Side-chain changes at the interface between a nanobody and a RelE/ParE family toxin

The chosen site on the target, a RelE/ParE family toxin of a type II toxin-antitoxin system, posed a problem of mixed chemistry. Its helices and strands presented aromatic and aliphatic side chains among charges of both signs, so a binder had to cover nonpolar surface without leaving buried polar groups unpartnered.

Target sequence: MRIFKNAWFERFARKQKIRDEMLREAVRRAERGLIDADLGGGVIKQRVARPGQGRAGGYRTLILYCQRHRAFFVYGFAKNQQANISDEEEAAFKKAARHVLKLTDEQLYALILKGQFSEVEHDGETVS

Starting nanobody: EVQLVESGGGLVQAGGFLRLSCELRGSTSSTYPYAWFRQAPGKEREFVAGMLTDPLTLEFVKGRFTISRDNAKSTVYLQMSSLKPEDTAIYFCARGGDGGGWVSESGYDYWGRGTQVTVSS

Folding the sequences together gives this model.
Amino acid sequence: MRIFKNAWFERFARKQKIRDEMLREAVRRAERGLIDADLGGGVIKQRVARPGQGRAGGYRTLILYCQRHRAFFVYGFAKNQQANISDEEEAAFKKAARHVLKLTDEQLYALILKGQFSEVEHDGETVS
Amino acid sequence: EVQLVESGGGLVQAGGFLRLSCELRGSTSSTYPYAWFRQAPGKEREFVAGMLTDPLTLEFVKGRFTISRDNAKSTVYLQMSSLKPEDTAIYFCARGGDGGGWVSESGYDYWGRGTQVTVSS
């Protein structure tokens, strides 16, 4: 399983101090079938809790998800920032999932070089 | 300072096409969200198309309008085709921040002055 952030989510996570270990845990739960909401079309919602705030004080994230292959964090919000996404936004994420989940390794690598995606490293790995 | 400058509007006959340009001036990055909104006379401003990041795009009007970006020219485009009189409006380019919905005006921190599109029947 490989995990990625798009550029928008990278900034959101940095601003909100969401660490990569929190993202890995959210994906690990999804891999076990523990998905907070499955919107269909390869789009899932997953809560990301912060230490000391519990599940209710955490963030809601949208993930373009293919089990045992790839997970892309592409959007997120806190409860006080946004209640939910609109139907139009949900449709856009489903359309995006159709394209993003079909990216070849070469296409994905090119997008990473352009700064459009970044990869979440596995446990304890900090290769530069 | 971030500035967004729209151009390419004008008068066009129904069934025609236009390409609107949004020049990105100042410290801008291709990794910020960009969108087009429009406002017809007497109506609220409405979302037309947006780009959260490549390849994440949201297009309205069933594929008649397509958003794109040319990073080398620091320009965002709205390709408009099969234009109808109801597409007559002022079209605005906007740059988003790090939060809020991306189809909502509240998700966008910087706005251009707009460019008029008029579609005659």
């Amino acid at each position: 399983m490989r995990i990625f952030k798009n550029a928008w989510f990278e900034r959101f996570a940095r601003k909100q101090k969401i660490r990569d270990e929190m993202l890995r845990e959210a994906v690990r739960r999804a891999e076990r079938g523990l998905i907070d909401a499955d919107l269909g079309g390869g789009v899932i919602k997953q809560r990301v809790a912060r230490p000391g705030q519990g599940r209710a004080g955490g963030y809601r994230t949208l993930i373009l998800y293919c089990q045992r292959h790839r997970a892309f964090f592409v959007y997120g919000f806190a409860k006080n920032q946004q209640a939910n996404i609109s139907d139009e936004e949900e449709a856009a994420f489903k359309k995006a999932a159709r394209h993003v989940l079909k990216l070849t390794d070469e296409q994905l690598y090119a997008l990473i070089l352009k700064g459009q995606f970044s990869e979440v490293e596995h446990d304890g790995e900090t290769v530069s | 300072e971030v500035q967004l400058v729209e151009s390419g509007g004008g008068l066009v006959q129904a069934g025609g096409f236009l390409r609107l340009s949004c020049e990105l001036r100042g410290s801008t990055s291709s990794t910020y969200p960009y969108a087009w909104f429009r406002q017809a006379p007497g109506k609220e401003r409405e979302f037309v198309a947006g780009m959260l990041t490549d390849p994440l795009t949201l297009e309205f009007v069933k594929g008649r309008f397509t958003i794109s970006r040319d990073n080398a020219k620091s320009t965002v485009y709205l390709q408009m085709s099969s234009l109808k009189p109801e597409d007559t409006a002022i079209y605005f380019c906007a740059r988003g921040g790090d939060g809020g919905g991306w189809v909502s005006e509240s998700g966008y921190d910087y706005w251009g002055r707009g460019t008029q599109v008029t579609v005659s029947s």

Residues were numbered sequentially along each chain, without an antibody scheme. Every structure and every effect on binding described here came from computation rather than experiment. Each step altered the incumbent, the best design up to that point, and was judged against it. All changes were made in the binder.

1. In the G100S variant, the binder's predicted hold on the target was essentially unchanged. The CDR3 glycine had grazed target Y75, whereas serine only grazed target W8, with no evident partner for its hydroxyl. The starting design remained the incumbent.

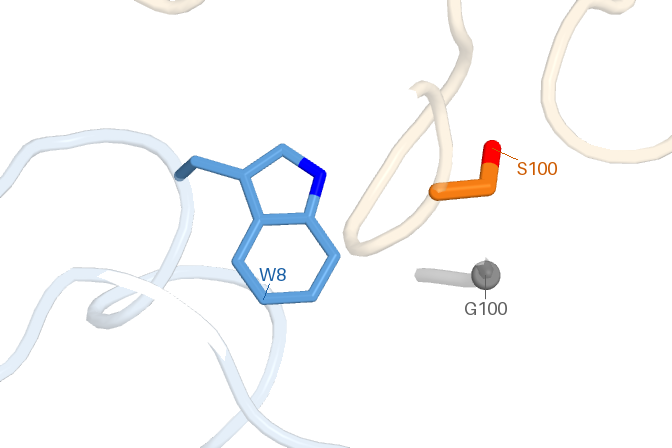
G100S near target W8, with the old binder laid onto the new pose, the old side chain gray, the new one orange and target residues blue. These views use one predicted model apiece and draw its polar contacts as dashes; a bond that most other predictions lack is treated as absent in the text.

2. With T31S and P55G, predicted recognition of the target was poorer than in the incumbent. In CDR1, T31 had rested against target A7 and hydrogen-bonded to R11, while P55 in CDR2 had met target V100. The variant could not be placed reliably and was dropped. Both changes removed nonpolar surface, and glycine may also have loosened the loop.

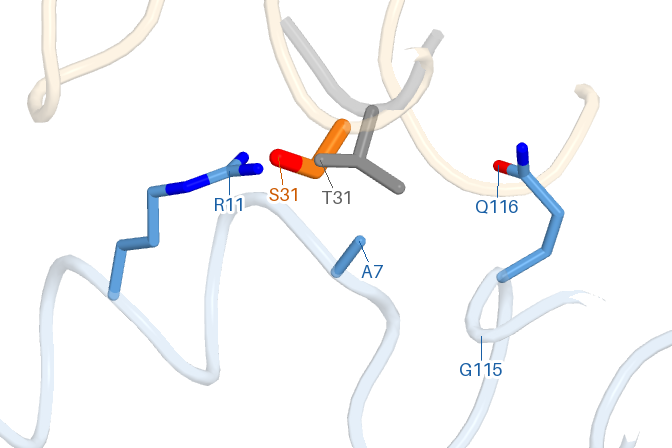
T31S laid onto the earlier pose, with target A7, R11, G115 and Q116.

3. The CDR3 changes D98R and G101K gave what was predicted to be a much worse binder. D98 had lain at the edge of target R11 and K15, and G101 had brushed target Y75. No dependable pose emerged, but repulsion between the added positive charges and the target's basic residues was a plausible cause.

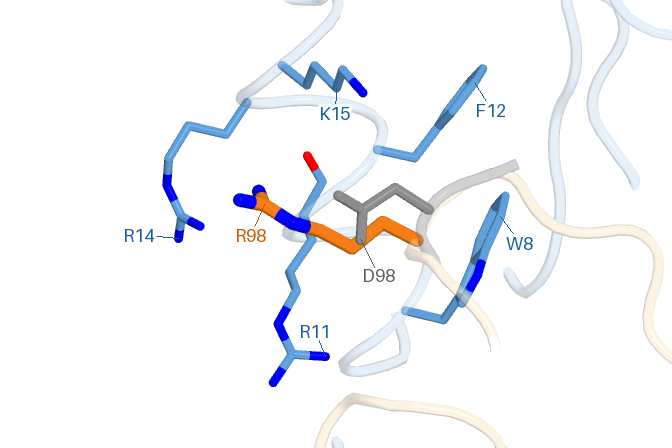
D98R laid onto the earlier pose, with target W8, R11, F12, R14 and K15.

4. For G97I with D98Y, computed binding to the target was lower. G97 had made no consistent contact, and D98 only slight ones with target R11 and K15. The variant's placement was uncertain. Two bulky side chains may have crowded CDR3, or the acid may have been missed beside the basic patch.

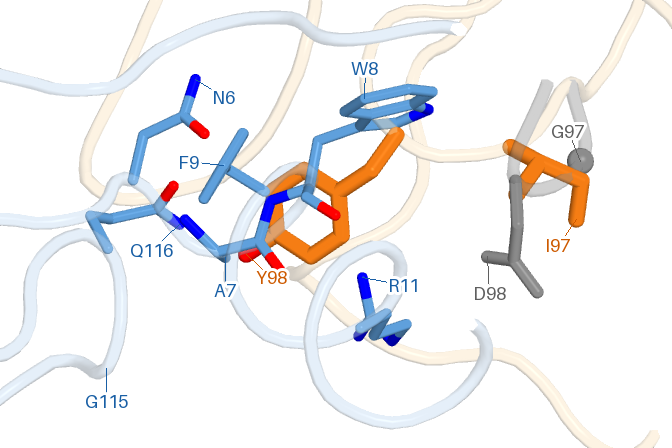
G97I and D98Y laid onto the earlier pose, with target residues including N6, A7, W8 and R11.

5. In the variant carrying L56N and V103A, the modelled hold on the target was weaker. L56 in CDR2 had nestled against target V74 and A96, whereas V103 in CDR3 had scarcely reached target E89. A polar amide facing nonpolar side chains seemed the likelier liability, but the changes were not separated and the pose was unreliable.

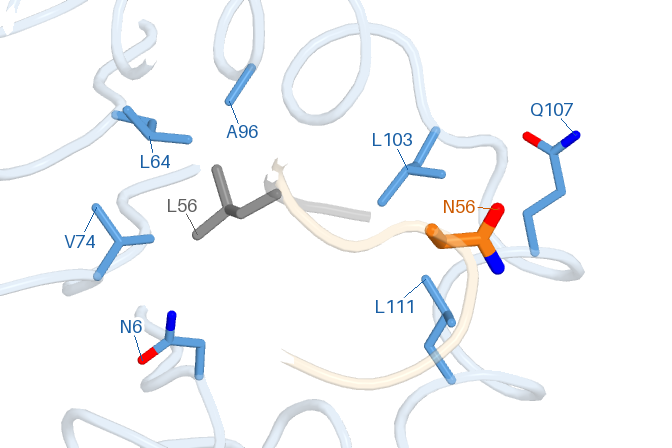
L56N laid onto the earlier pose, with target residues including V74, A96 and L111.

6. With G100A and G101D, predicted recognition was far poorer than in the incumbent. Both glycines had skimmed target Y75, and their replacement left no trustworthy pose. The aspartate may have lacked room or been repelled by nearby target E89, although its effect could not be distinguished from that of the alanine.

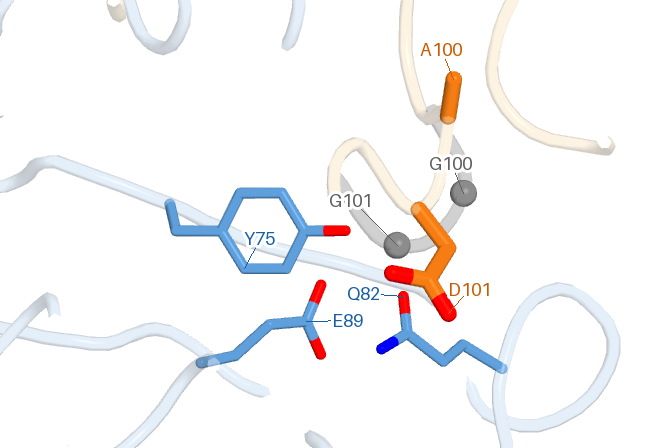
G100A and G101D laid onto the earlier pose, with target Y75, Q82 and E89.

7. L58I with G99R was predicted to make a better binder, and became the incumbent. In CDR2, leucine had contacted only target E88, whereas isoleucine, which branches nearer the backbone, also reached E89 and A92. R99 in CDR3, like the glycine before it, merely grazed target W8. Elsewhere, binder D98 settled against target R11 and the G101 backbone hydrogen-bonded to target Q82, while T53 lost contact with target A7. Broader coverage of the helix and a shifted CDR3 may both have contributed.

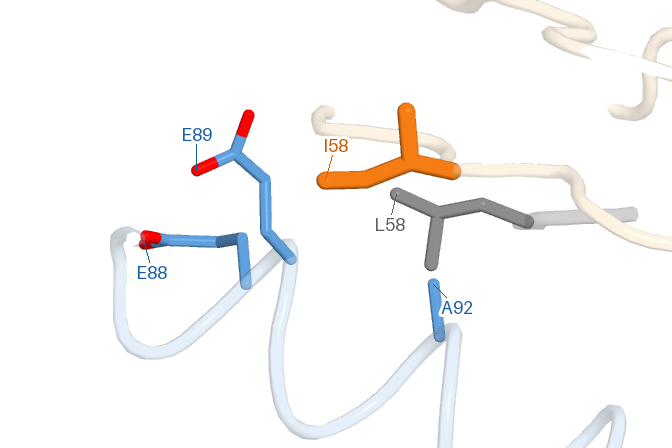
L58I with target E88, E89 and A92.

8. For W102H, computed binding was much lower. The CDR3 tryptophan had lain against target Y75, E89 and A92 and hydrogen-bonded to E89. Although the variant could not be positioned with confidence, the smaller, more polar imidazole presumably failed to cover the surface spanned by the indole. Tryptophan was retained.

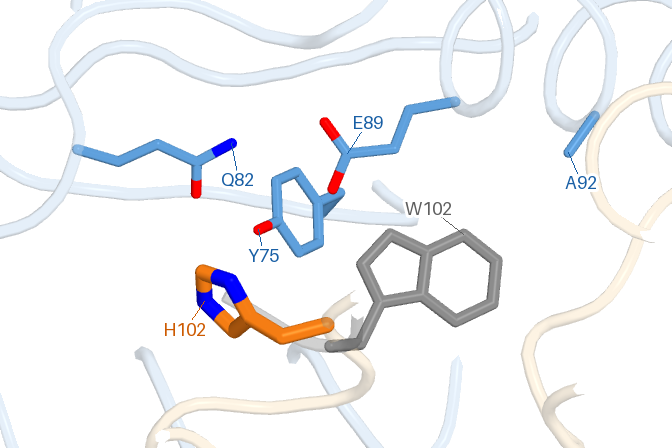
W102H laid onto the earlier pose, with target Y75, Q82, E89 and A92.

9. In the variant combining G97Q and G100R, the predicted hold was far weaker. In the incumbent, the G97 backbone had hydrogen-bonded to target W8, and G100 had lightly touched target W8, Y75 and Q82. No reliable pose was obtained. Long side chains may not have fitted where the loop ran so close to the target.

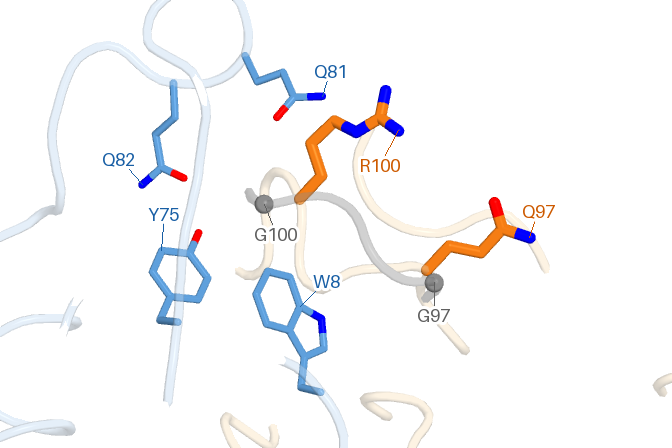
G97Q and G100R laid onto the earlier pose, with target W8, Y75, Q81 and Q82.

10. With T57Y and D98P, modelled recognition was much poorer than in the incumbent. T57 in CDR2 had hydrogen-bonded to target K95, and D98 had leaned on target R11 and K15. The new contacts could not be established. Tyrosine may have carried its hydroxyl too far out, while proline removed a complementary charge and constrained the backbone.

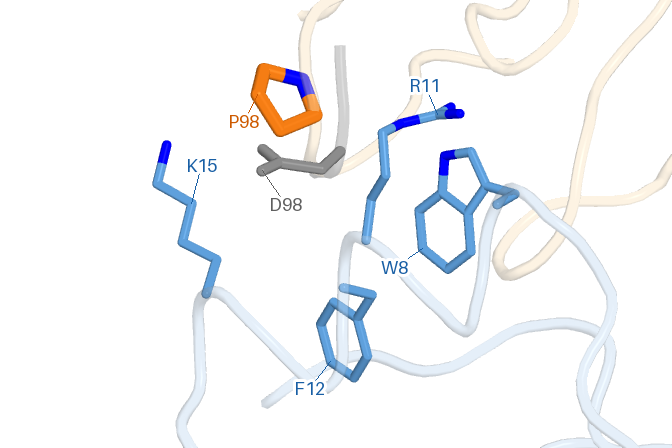
D98P laid onto the earlier pose, with target W8, R11, F12 and K15.

11. G100S, now made alongside I58 and R99, was predicted to give a much better binder and was carried forward. Where glycine had made only glancing contacts, serine hydrogen-bonded to the backbone of target G76 and sat against F77. The binder's G97 backbone gained a hydrogen bond to target R11, while G101 lost its bond to target Q82. The same change had been neutral in step 1, suggesting that the changes of step 7 had brought a partner within the hydroxyl's reach.

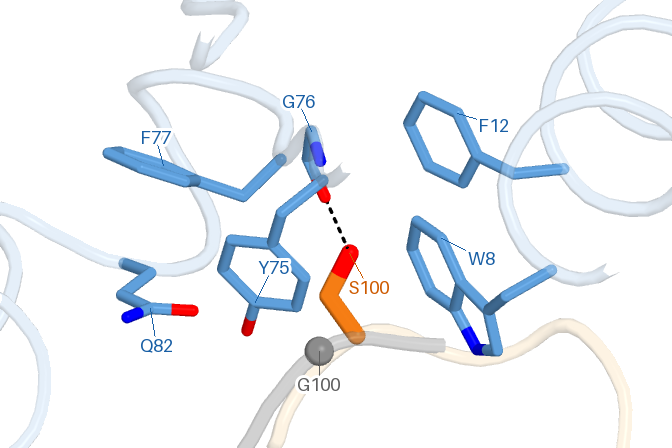
G100S with target W8, F12, Y75, G76, F77 and Q82.

12. For P55L, computed binding was far lower, and the incumbent stood. The CDR2 proline had fitted against target A96, H99 and V100, while the leucine variant had no dependable pose. In this sequence, the loop may have relied on the rigidity or compactness of the proline ring.

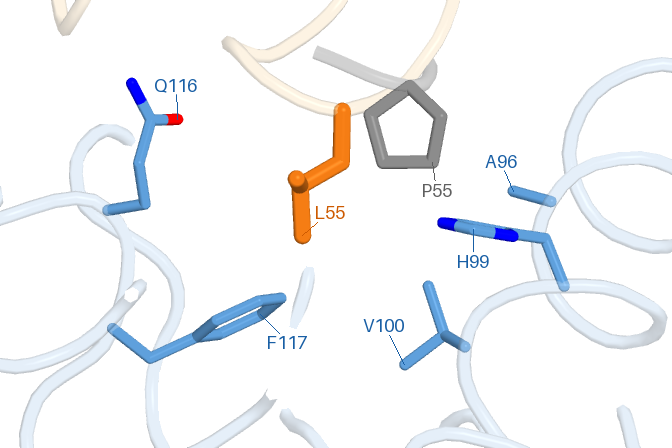
P55L laid onto the earlier pose, with target A96, H99, V100, Q116 and F117.

13. In the variant with D98W and S104R, the predicted hold was much weaker. W98 kept the aspartate's contacts with target R11 and K15 and added target W8. Further along CDR3, R104 brushed target Q81 and Q82, where serine had made no lasting contact. However, binder T31 lost its backbone hydrogen bond to target R11, Y32 its packing against R11, and T53 its hydrogen bond to target N6. The indole may have won its contact by displacing neighbouring loops.

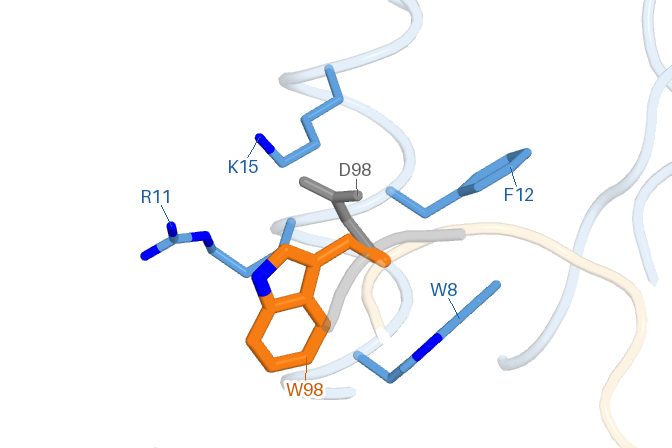
D98W with target W8, R11, F12 and K15.

14. With P55L and S104R together, predicted recognition improved over the incumbent, and both changes were kept. L55 retained proline's contact with target V100 but exchanged A96 and H99 for the hydrophobic L111 and F117, while R104 lay against target Q82. Binder D54 gained packing and a backbone hydrogen bond with target Q116. T53 traded its hydrogen bond to target N6 for packing and left target W8, and L56 left target A96. Only S104R distinguished this variant from that of step 12, so the arginine may have supported a pose that accommodated leucine.

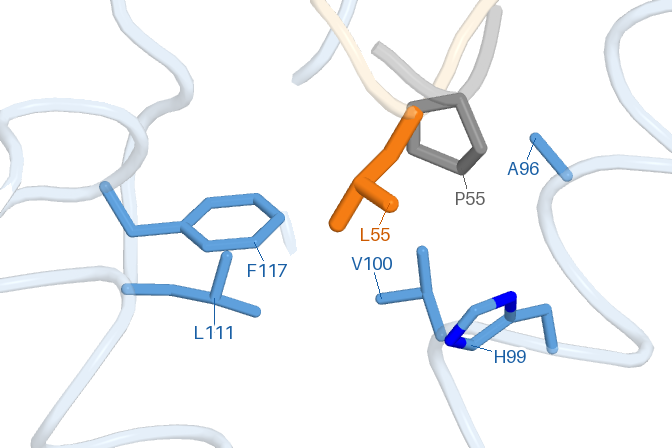
P55L with target A96, H99, V100, L111 and F117.

15. Y32F with L55F was predicted to make a worse binder. In CDR1, phenylalanine met target R11 as tyrosine had. F55 kept leucine's partners and added target H99, and binder L56 reached target A92, but the D54 backbone lost its hydrogen bond to target Q116. The larger ring may have shifted CDR2 at a cost that the extra packing did not repay.

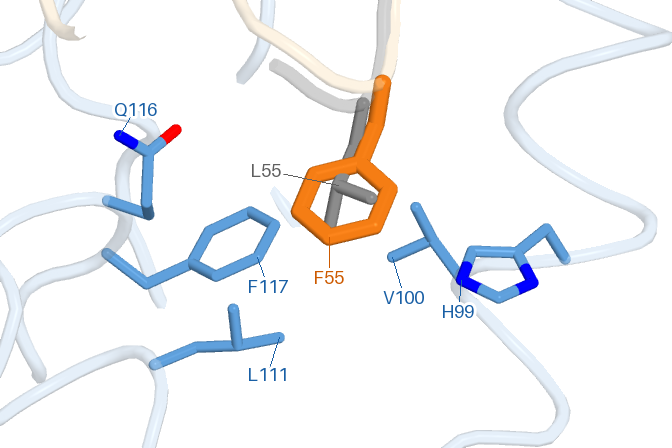
L55F with target H99, V100, L111, Q116 and F117.

16. For Y32F alone, computed binding was about steady, and the incumbent was retained. Either ring rested against target R11, so the hydroxyl appeared dispensable. This pointed to L55F as the likelier source of the loss in step 15.

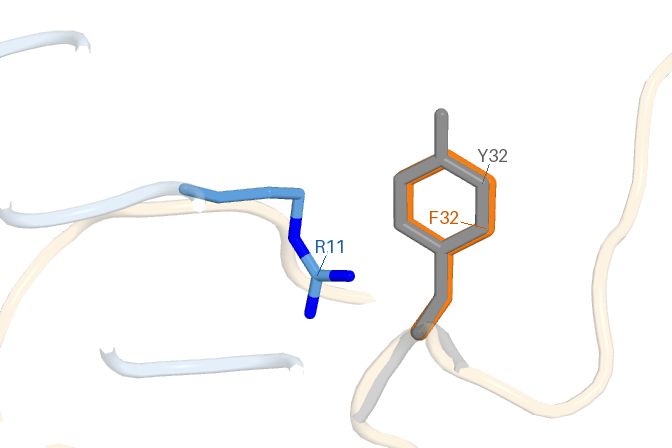
Y32F with target R11.

The best design overall was that of step 14, which carried P55L, L58I, G99R, G100S and S104R. Its interface was modelled with confidence, and it was predicted to bind far better than the starting nanobody.

Final sequence: EVQLVESGGGLVQAGGFLRLSCELRGSTSSTYPYAWFRQAPGKEREFVAGMLTDLLTIEFVKGRFTISRDNAKSTVYLQMSSLKPEDTAIYFCARGGDRSGWVRESGYDYWGRGTQVTVSS

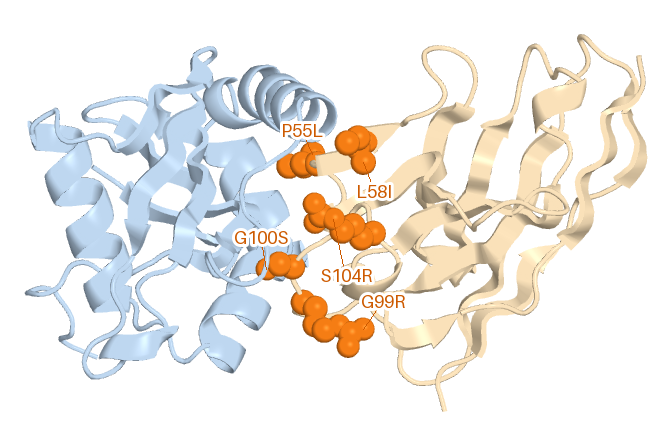
The whole final complex, with the target pale blue, the binder pale orange and side chains that differ from the start as orange spheres.

Taken together, the predictions favored a binder with aliphatic side chains in CDR2 and a large aromatic in CDR3. Leucine at 55, when accompanied by R104, covered target V100, L111 and F117, and leucine at 56 met target V74 and F93. Isoleucine at 58 and tryptophan at 102 shared the helical surface around target E89 and A92.

Around this packing, the predictions favored small or polar residues. Glycines at 97 and 101 offered backbone hydrogen bonds, serine at 100 reached the backbone of target G76 in designs carrying I58 and R99, and aspartate at 98 faced target R11 and K15. Threonines at 31 and 57 hydrogen-bonded to target R11 and K95, respectively, and either tyrosine or phenylalanine served at 32.

The predictions disfavored histidine at 102 and, on the less direct evidence of paired changes, bulky or charged replacements at 97, 100 and 101, loss of the aspartate at 98, asparagine at 56, and glycine or phenylalanine at 55. Added bulk tended to fare poorly when it cost backbone hydrogen bonds, and the predicted value of a change at 55 or 100 depended on the rest of the binder.